# Fitting an antibody to an acidic helix and its neighboring loop

An aspartate juts from a helix on our target, with two glutamates about a turn behind it and two small alanines a turn ahead. The target is a pyridoxamine 5'-phosphate oxidase N-terminal domain-containing protein from Actinomycetes, and the binder is an antibody Fv. Every structure and binding outcome here is computed rather than measured.

Target sequence: MSDSESLPVAVRDRLAQEKNVWLCTVRPDGSAHVTPVWFVFLRGSWWIGTDASSVKVRNIEKFSRVSLALEDGRLPVVAEGEAVLHRGLFPEEITDAFAAKYGWDVSAPYTPDGDRVLLEVPVRRWLLAGTAQ

Starting design: VH: DVQLQESGPSLVKPSQTLSLTCSVTGDSIYFRARSWIRKFPGNRLEYMGYVYDVEYPYYNPSLKSRISITRDTSKNQYYLDLNSVTTEDTATYYCANRRLDYWGQGTLVTVSA VL: DIVLTQSPATLSVTPGNSVSLSCRASQSIGYRNHWYQQKSHESPRLLIKYMQRDESGIPSRFRGRGRGTRFRLSINSVETEDFGMYFCQQKIHPPLTFGGGTKLEIK

The predicted pose of the binder on its target:
């Protein structure tokens, strides 16, 4: 079941339209790793395609809790959840959403030896209150 | 199993609008991009475009002034309209998913006076 | 538009022999080349997605190779059901384009 039905329209619109989200993962030594990524939000989850050898994938393999934040801190949209790594063929629904939003095949490896993984973050907790001060 | 079935007239006169329907069974077209492709006599294939959402059609620039691809999610169908056809639009028309890994059977449309 | 040039236009082969079909792109498409098969009275069928070879149900005798502007589809030990048209395709630069096809026929 998707929590998106309970989200304010303004938040749903930002999730559909905004290009970047900051993804925070935890390194094995406990330090934070924060990178901007492209995403689609569907059925209560954030979906992100990334290289299987990336730092964020290695971090998630050790510790799956992540945070995501959209760029505008005056209207915060922050989500917390546990990332799920999907290896193998990307679902058609996800690749179609990325094609529509970015004009890009999220499943295509950047290098000949590269492998793509699909990161799903089902939202456990929304943090929508608090303007940056 | 997903199945795609094209339907519409097999004969269209020049200057008219070619209108085809793709009926989809075994999958919802919600959250899906669906494509139209045509194959001319002589085996040349042309990707025509897709639709994902009311606001996200993509059209091949060679067709952009004549093509419209739309959908009706309640009927699980999507549609091709090609305006102002000529005999050069005679082709077999296929619907497919955006990734082009499953296709309908195709329907031959002849444009002839 | 990226033009894909396939050669030869027709390839005659005795079943049991191996063949290689060529596809050349007018500009680099990396390794994102795809191959489709179309038999008489059938719809095109995806055979090869270069970086995700061997789609479910595709015989292992089909192999895609290449990068940049030069690509090949190899068919080891051609079987009688393999005769038909073969099209290469690119999806990296809109619009999507196909090659003109190679007809594989019995010798």
């Amino acid at each position: 079941m998707s929590d998106s039905e309970s989200l304010p329209v303004a938040v749903r619109d930002r999730l559909a339209q905004e290009k970047n989200v900051w993804l925070c993962t935890v390194r094995p030594d406990g330090s934070a790793h924060v990178t901007p990524v492209w995403f689609v939000f569907l059925r209560g989850s954030w979906w992100i395609g990334t290289d299987a050898s990336s730092v964020k994938v290695r971090n998630i393999e050790k510790f799956s809790r992540v945070s995501l934040a959209l760029e505008d801190g005056r209207l915060p949209v922050v989500a917390e959840g546990e990332a799920v790594l999907h290896r193998g063929l990307f679902p058609e629904e996800i690749t179609d959403a990325f094609a529509a939003k970015y004009g890009w095949d999220v499943s295509a490896p950047y290098t000949p030896d590269g492998d793509r993984v699909l990161l799903e973050v089902p939202v456990r907790r929304w943090l929508l209150a608090g303007t940056a001060q | 199993d997903v199945q795609l079935q094209e339907s519409g007239p097999s004969l269209v006169k020049p200057s008219q609008t070619l209108s085809l329907t793709c009926s989809v069974t075994g999958d919802s077209i919600y959250f899906r991009a669906r494509s139209w492709i045509r194959k001319f006599p002589g085996n040349r294939l042309e990707y025509m475009g897709y639709v994902y959402d009311v606001e996200y059609p993509y059209y091949n620039p060679s067709l952009k002034s004549r093509i419209s691809i739309t959908r009706d999610t309640s009927k699980n169908q999507y549609y091709l309209d090609l305006n102002s056809v000529t005999t050069e639009d005679t082709a077999t028309y296929y619907c497919a998913n955006r990734r082009l890994d499953y296709w309908g059977q195709g329907t031959l449309v002849t444009v002839s006076a | 538009d990226i033009v894909l040039t396939q050669s030869p236009a027709t390839l005659s082969v005795t079943p049991g022999n191996s063949v290689s079909l060529s596809c050349r792109a007018s500009q680099s498409i990396g390794y994102r080349n795809h191959w489709y098969q179309q038999k008489s009275h059938e719809s095109p069928r995806l055979l090869i997605k270069y970086m995700q070879r061997d789609e479910s149900g595709i015989p292992s005798r089909f192999r895609g190779r290449g990068r940049g502007t030069r690509f090949r589809l190899s068919i080891n030990s051609v079987e009688t059901e393999d005769f038909g048209m073969y099209f290469c395709q690119q999806k990296i630069h809109p619009p999507l384009t196909f090659g003109g096809g190679t007809k594989l026929e019995i010798k």

Numbering runs sequentially along each chain, not by an antibody scheme. Binder residues are marked heavy or light, and all others belong to the target.

At the start, the heavy chain faces the helix carrying that aspartate, Asp96, while the light chain meets the loop around Pro112. Each step mutates the baseline, meaning the best design so far, and is compared with it.

## The Asp96 helix and the loop beyond

Step 1 is heavy A33I, in CDR-H1. The alanine rests against Asp96 and hydrogen-bonds to it through its own backbone. Upon this mutation, the complex is predicted to form more readily, and the variant becomes the baseline.

Heavy Ile33 keeps those contacts and also reaches Ala99 and Ala100. Alanines leave room on a helix face, and the larger hydrophobic side chain probably fills it. That apparently outweighs some lost polar contacts, including heavy Arg34's salt bridge with Glu92.

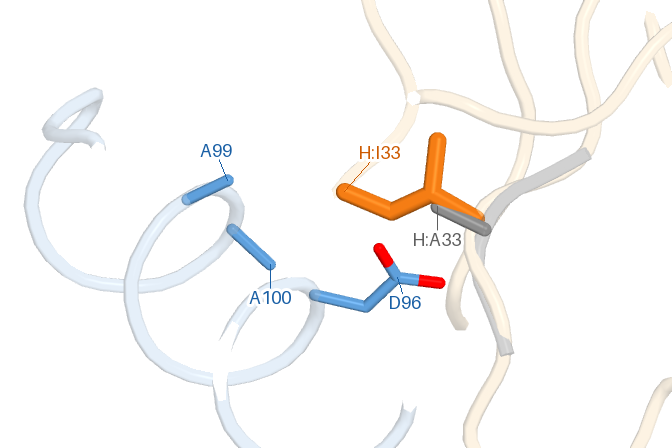
Heavy A33I beside Asp96, Ala99 and Ala100, with the old side chain in gray, the new one in orange and target residues in blue. Throughout, dashed lines are the polar contacts of just the one model drawn; the text follows the consensus of the predictions, so the two can differ.

Step 2 combines heavy N97I with light Y31V and Y50I. Heavy Asn97 hydrogen-bonds to Glu92, light Tyr31 lies against Thr111 and Pro112, and light Tyr50 hydrogen-bonds to Asp105 while touching Ala108. For the binder in complex with the target, this is predicted to be a sharply affinity-reducing change, so the baseline stays.

No reliable bound arrangement emerges. Isoleucine side chains cannot donate hydrogen bonds to either acid, a plausible cause, though the mutations cannot be judged separately.

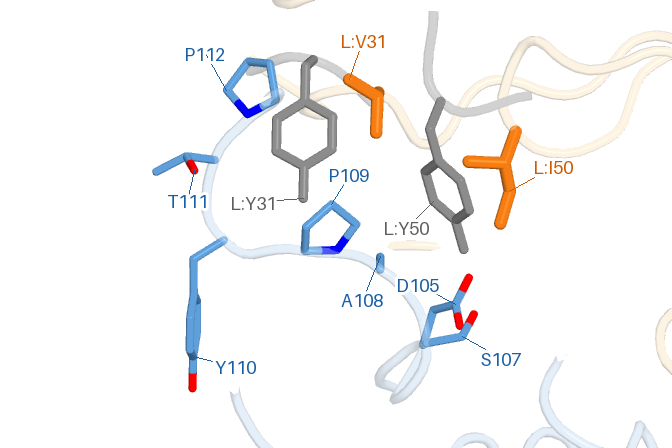
Light Y31V and Y50I beside the target loop, including Asp105, Ala108 and Pro112.

Step 3 makes heavy I33H and R98N with light Y31F. Heavy Ile33 covers Asp96 and the alanines, and light Tyr31 meets Thr111 and Pro112. Heavy Arg98 forms a salt bridge with Asp96, hydrogen-bonds to Thr95 and touches Ala99. Our model estimates that the combination greatly diminishes binding, and it is dropped.

The binder's placement becomes uncertain. Asparagine lacks arginine's charge and reach, and polar histidine may suit the alanine patch poorly.

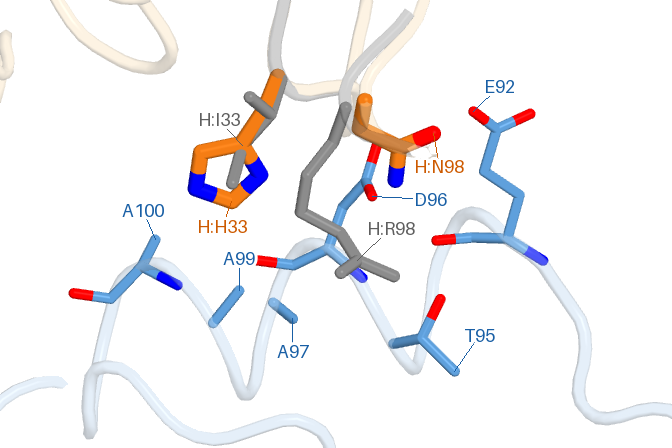
Heavy I33H and R98N, laid onto the earlier design's pose, near target Thr95, Asp96, Ala99 and Ala100.

Step 4 brings heavy F31Y and Y56N with light Y31L and N33L. Heavy Phe31 sits against Leu42 and Glu93, and heavy Tyr56 grazes Ala16 and Ala100. Light Tyr31 touches Thr111 and Pro112, while light Asn33 has no lasting contact. The set leaves the antibody a stronger predicted binder, and all four mutations carry forward.

Heavy Tyr31 and light Leu31 keep their predecessors' partners, while heavy Asn56 and light Leu33 have no consistent ones. Nearby, heavy Arg32 picks up a salt bridge with Glu92. That may help, but no single mutation can take the credit.

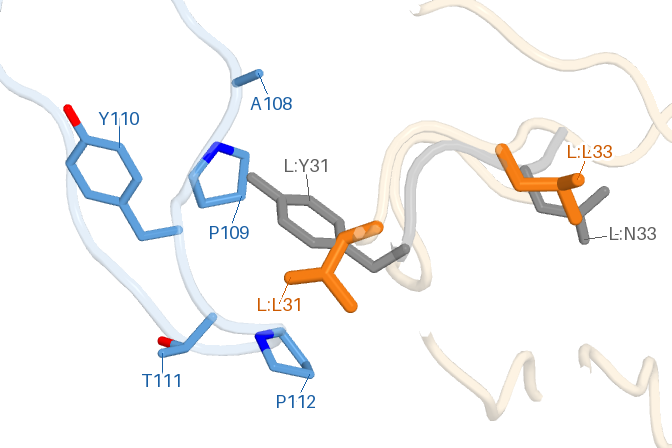
Light Y31L and N33L beside target Ala108 through Pro112.

## Around Glu92 and Ala108

Step 5 tries heavy Y31W and N97K with light R32I and Y50P. Heavy Tyr31 touches Leu42 and Glu93, heavy Asn97 hydrogen-bonds to Glu92, and light Arg32 leans on Ala108. Light Tyr50 hydrogen-bonds to Asp105 and lies along Ala108 and Pro109. The way I read the prediction, this is a large loss for binding, and nothing is kept.

There is no trustworthy complex to inspect. Proline removes the tyrosine's ring and hydroxyl and may distort CDR-L2, while the larger heavy-chain residues may crowd the helix.

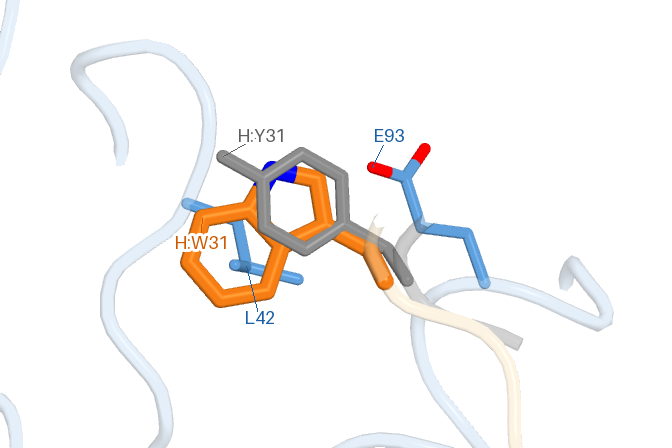
Heavy Y31W beside target Leu42 and Glu93.

Step 6 pairs heavy R32K and R99L with light L31I and Y50L. Heavy Arg32 bridges to Glu92 and touches Glu93, while heavy Arg99 brushes Phe90, Glu92 and Thr95. Light Leu31 meets Thr111 and Pro112, and light Tyr50 meets Asp105, Ala108 and Pro109. Upon these mutations, the complex is expected to form less readily, so the baseline holds.

Heavy Lys32 only skims Glu92, Glu93 and Asp96, and the other new residues make no persistent contact. The hold seems to loosen on both helix and loop.

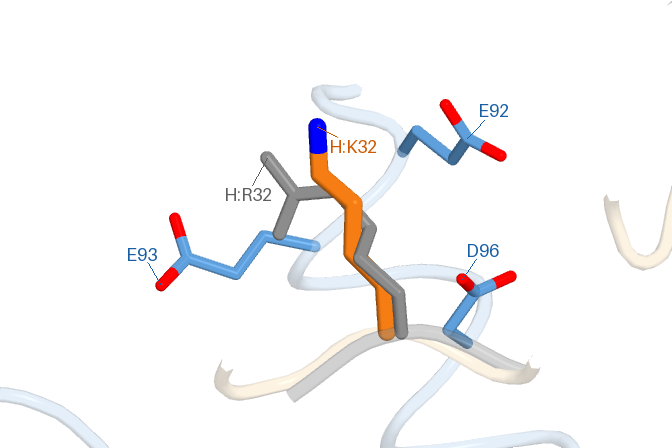
Heavy R32K near target Glu92, Glu93 and Asp96.

Step 7 installs leucines through heavy R32L, heavy R98L and light E55L. Heavy Arg32 and Arg98 form salt bridges with Glu92 and Asp96, respectively, while light Glu55 has no regular partner. In the modelled complex, this is an affinity-reducing change, and it is set aside.

Heavy Leu32 still lies against the glutamates, but heavy Leu98 merely grazes Asp96 and Ala99, and heavy Ile33 slips off the alanines. Heavy Arg34 regains its bridge to Glu92, apparently too little to offset the lost charge pairing and packing.

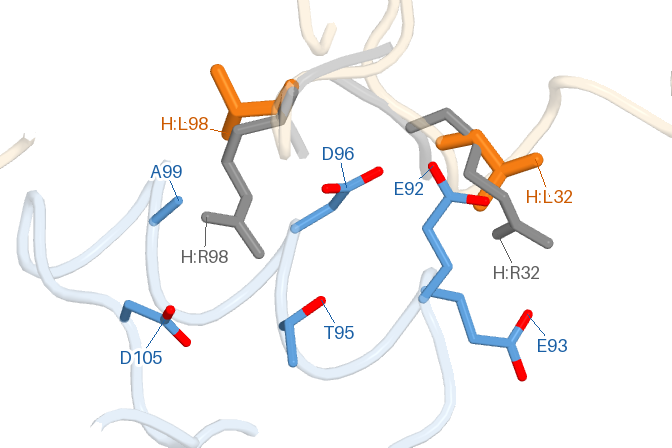
Heavy R98L and R32L near target Glu92, Glu93, Thr95, Asp96 and Ala99.

Step 8 is light R32L alone, replacing the arginine that rests on Ala108. Our model estimates that binding hardly changes, and the baseline stays.

The leucine makes only glancing contact with Ala108. Neither the charge nor the closer packing seems to contribute much here.

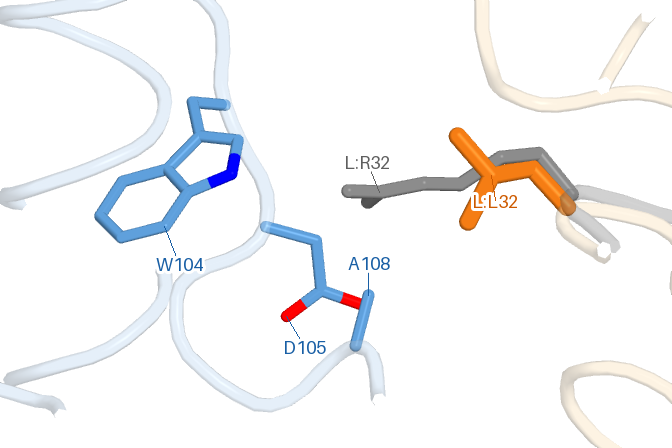
Light R32L near target Trp104, Asp105 and Ala108.

Step 9 makes heavy Y31H, R32F, I33A and Y102N. Heavy Tyr31 touches Leu42 and Glu93, heavy Arg32 pairs with Glu92, and heavy Ile33 covers Asp96 and the alanines. Heavy Tyr102 has no stable contact. These mutations leave the antibody a far weaker binder in the prediction, and they are discarded.

The binder cannot be placed with confidence. Heavy Ala33 is compatible with the starting complex, so that reversal is unlikely to be the whole story. Changing its neighbors too may disrupt the fit of CDR-H1.

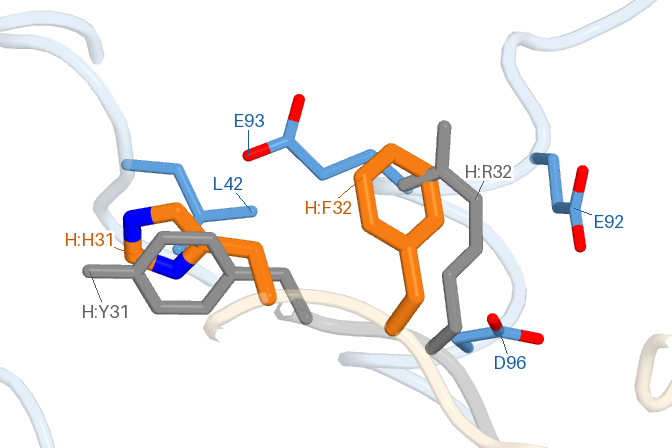
Heavy R32F and Y31H near target Leu42, Glu92, Glu93 and Asp96.

## The Pro112 loop and the helix face

Step 10 combines heavy V54S with light R32L and D54L. Only light Arg32, against Ala108, touches the target consistently. As I see it, the result is a predicted gain for binding, and all three mutations join the baseline.

Light Leu32 skims Ala108, and the other two still lack regular contacts. Elsewhere, light Leu31 reaches Pro109, light Met51 meets Pro112, and heavy Arg34 bridges to Glu92. Since light R32L alone is neutral, the other mutations probably contribute indirectly. Removing a negative charge from CDR-L2 could help it settle against an acidic target.

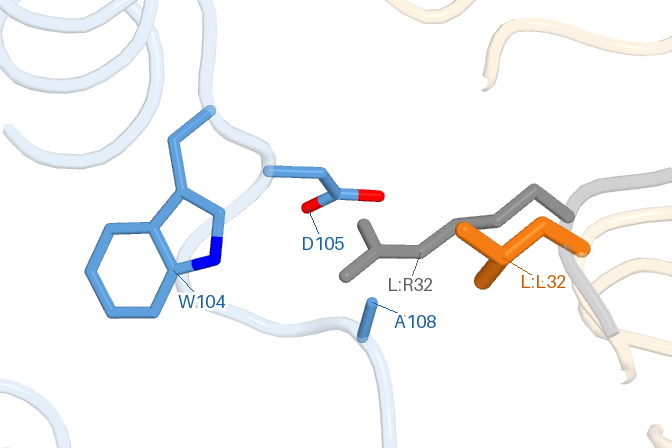
Light R32L with target Trp104, Asp105 and Ala108.

Step 11 makes heavy R32K with light I29V and P94F. Heavy Arg32 now rests on Glu92 and Glu93 without a salt bridge, and neither light residue steadily engages the target. For the bound antibody, the variant is computed to be roughly affinity-neutral, so it is not adopted.

Heavy Lys32 keeps both glutamate contacts, the new light residues gain none, and heavy Ile33 loses Ala99. Lysine looks tolerable here, which suggests that step 6 suffers mainly from its other mutations, although the baselines differ.

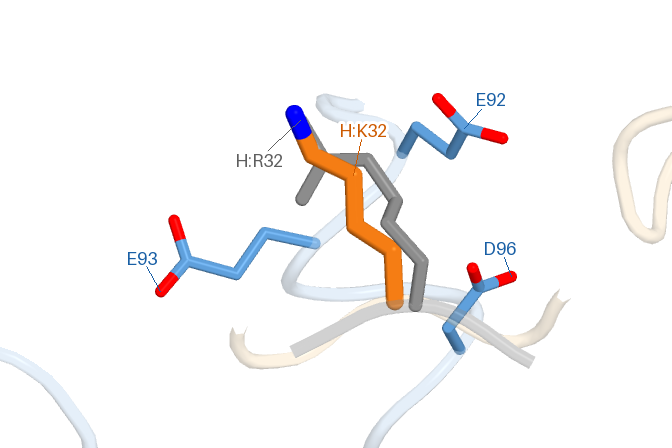
Heavy R32K beside target Glu92, Glu93 and Asp96.

Step 12 tries heavy Y31P and I33L with light Y50W and R53Y. Heavy Tyr31 touches Glu93, and heavy Ile33 covers Asp96 and the alanines. Both light residues lean on Pro109, with light Tyr50 hydrogen-bonding to Asp105 and Ser107, and light Arg53 to the backbone of Pro112 and Gly114. Our model estimates that binding is greatly diminished, and the baseline stands.

No convincing docked structure results. Proline may bend CDR-H1, while the light mutations replace groups that hydrogen-bond to the loop.

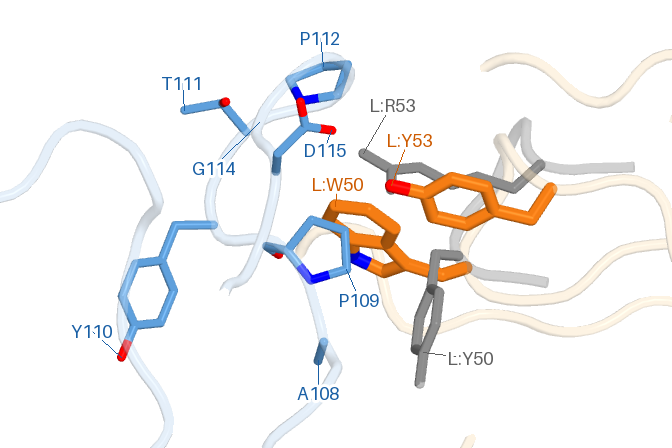
Light Y50W and R53Y, laid onto the earlier design's pose, near target Ala108, Pro109, Pro112 and Gly114.

Step 13 introduces heavy Y31Q, I33T and Y52K with light L31E. Heavy Tyr31 meets Glu93, heavy Ile33 and Tyr52 share Asp96 and Ala100, and light Leu31 covers Pro109, Thr111 and Pro112. The set is predicted to leave a much weaker binder and is not carried forward.

The bound geometry is too uncertain to read. Each mutation swaps a packing side chain for a more polar one, probably sacrificing hydrophobic burial.

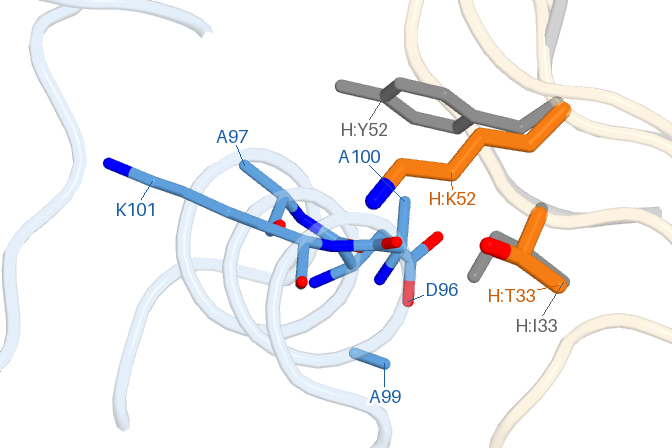
Heavy I33T and Y52K, laid onto the earlier design's pose, near target Asp96, Ala99, Ala100 and Lys101.

Step 14 is heavy R34W alone, replacing an arginine that forms a salt bridge with Glu92. The way I see it, this is a large predicted loss for binding, so the arginine stays.

The tryptophan finds no lasting target contact. The missing bridge may matter, but step 1 improves despite losing it, so contacts alone do not explain the drop. The bulky ring may also disturb the antibody's own packing.

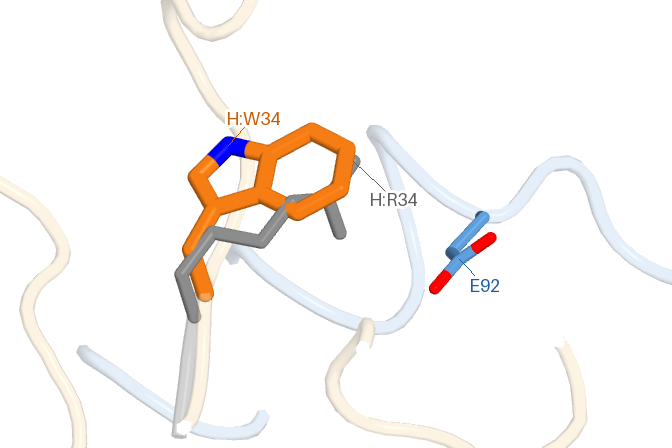
Heavy R34W beside target Glu92.

## The whole interface

The best design comes from step 10 and is predicted to bind far better than the start. It carries heavy F31Y, A33I, V54S and Y56N, plus light Y31L, R32L, N33L and D54L.

Final design: VH: DVQLQESGPSLVKPSQTLSLTCSVTGDSIYYRIRSWIRKFPGNRLEYMGYVYDSENPYYNPSLKSRISITRDTSKNQYYLDLNSVTTEDTATYYCANRRLDYWGQGTLVTVSA VL: DIVLTQSPATLSVTPGNSVSLSCRASQSIGLLLHWYQQKSHESPRLLIKYMQRLESGIPSRFRGRGRGTRFRLSINSVETEDFGMYFCQQKIHPPLTFGGGTKLEIK

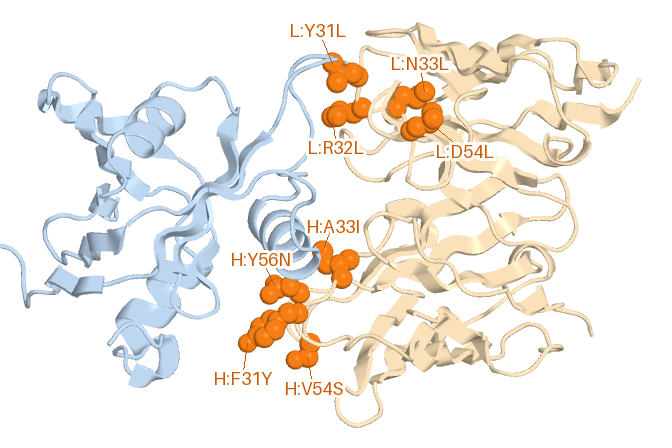
The final complex, with the target in pale blue, the binder in pale orange and side chains that differ from the start as orange spheres.

On the helix, the predictions favor positive charges and hydrogen-bond donors facing the acids: heavy Arg34 and Asn97 for Glu92, and heavy Arg98 for Thr95 and Asp96. The alanine patch suits hydrophobic cover from heavy Ile33 and Tyr52, while heavy Tyr31 and Arg32 rest against Glu93. Of these, only heavy Ile33 and Arg34 are supported by single mutations.

On the loop, they favor nonpolar packing against the prolines from light Leu31 and Met51, with hydrogen bonds from light Tyr50, Gln52 and Arg53. Every variant replacing light Tyr50 fares worse, though always alongside other mutations. Light position 32 accepts arginine or leucine. The predictions argue against tryptophan at heavy position 34, removing the charge opposite Asp96, and making several packing residues polar at once.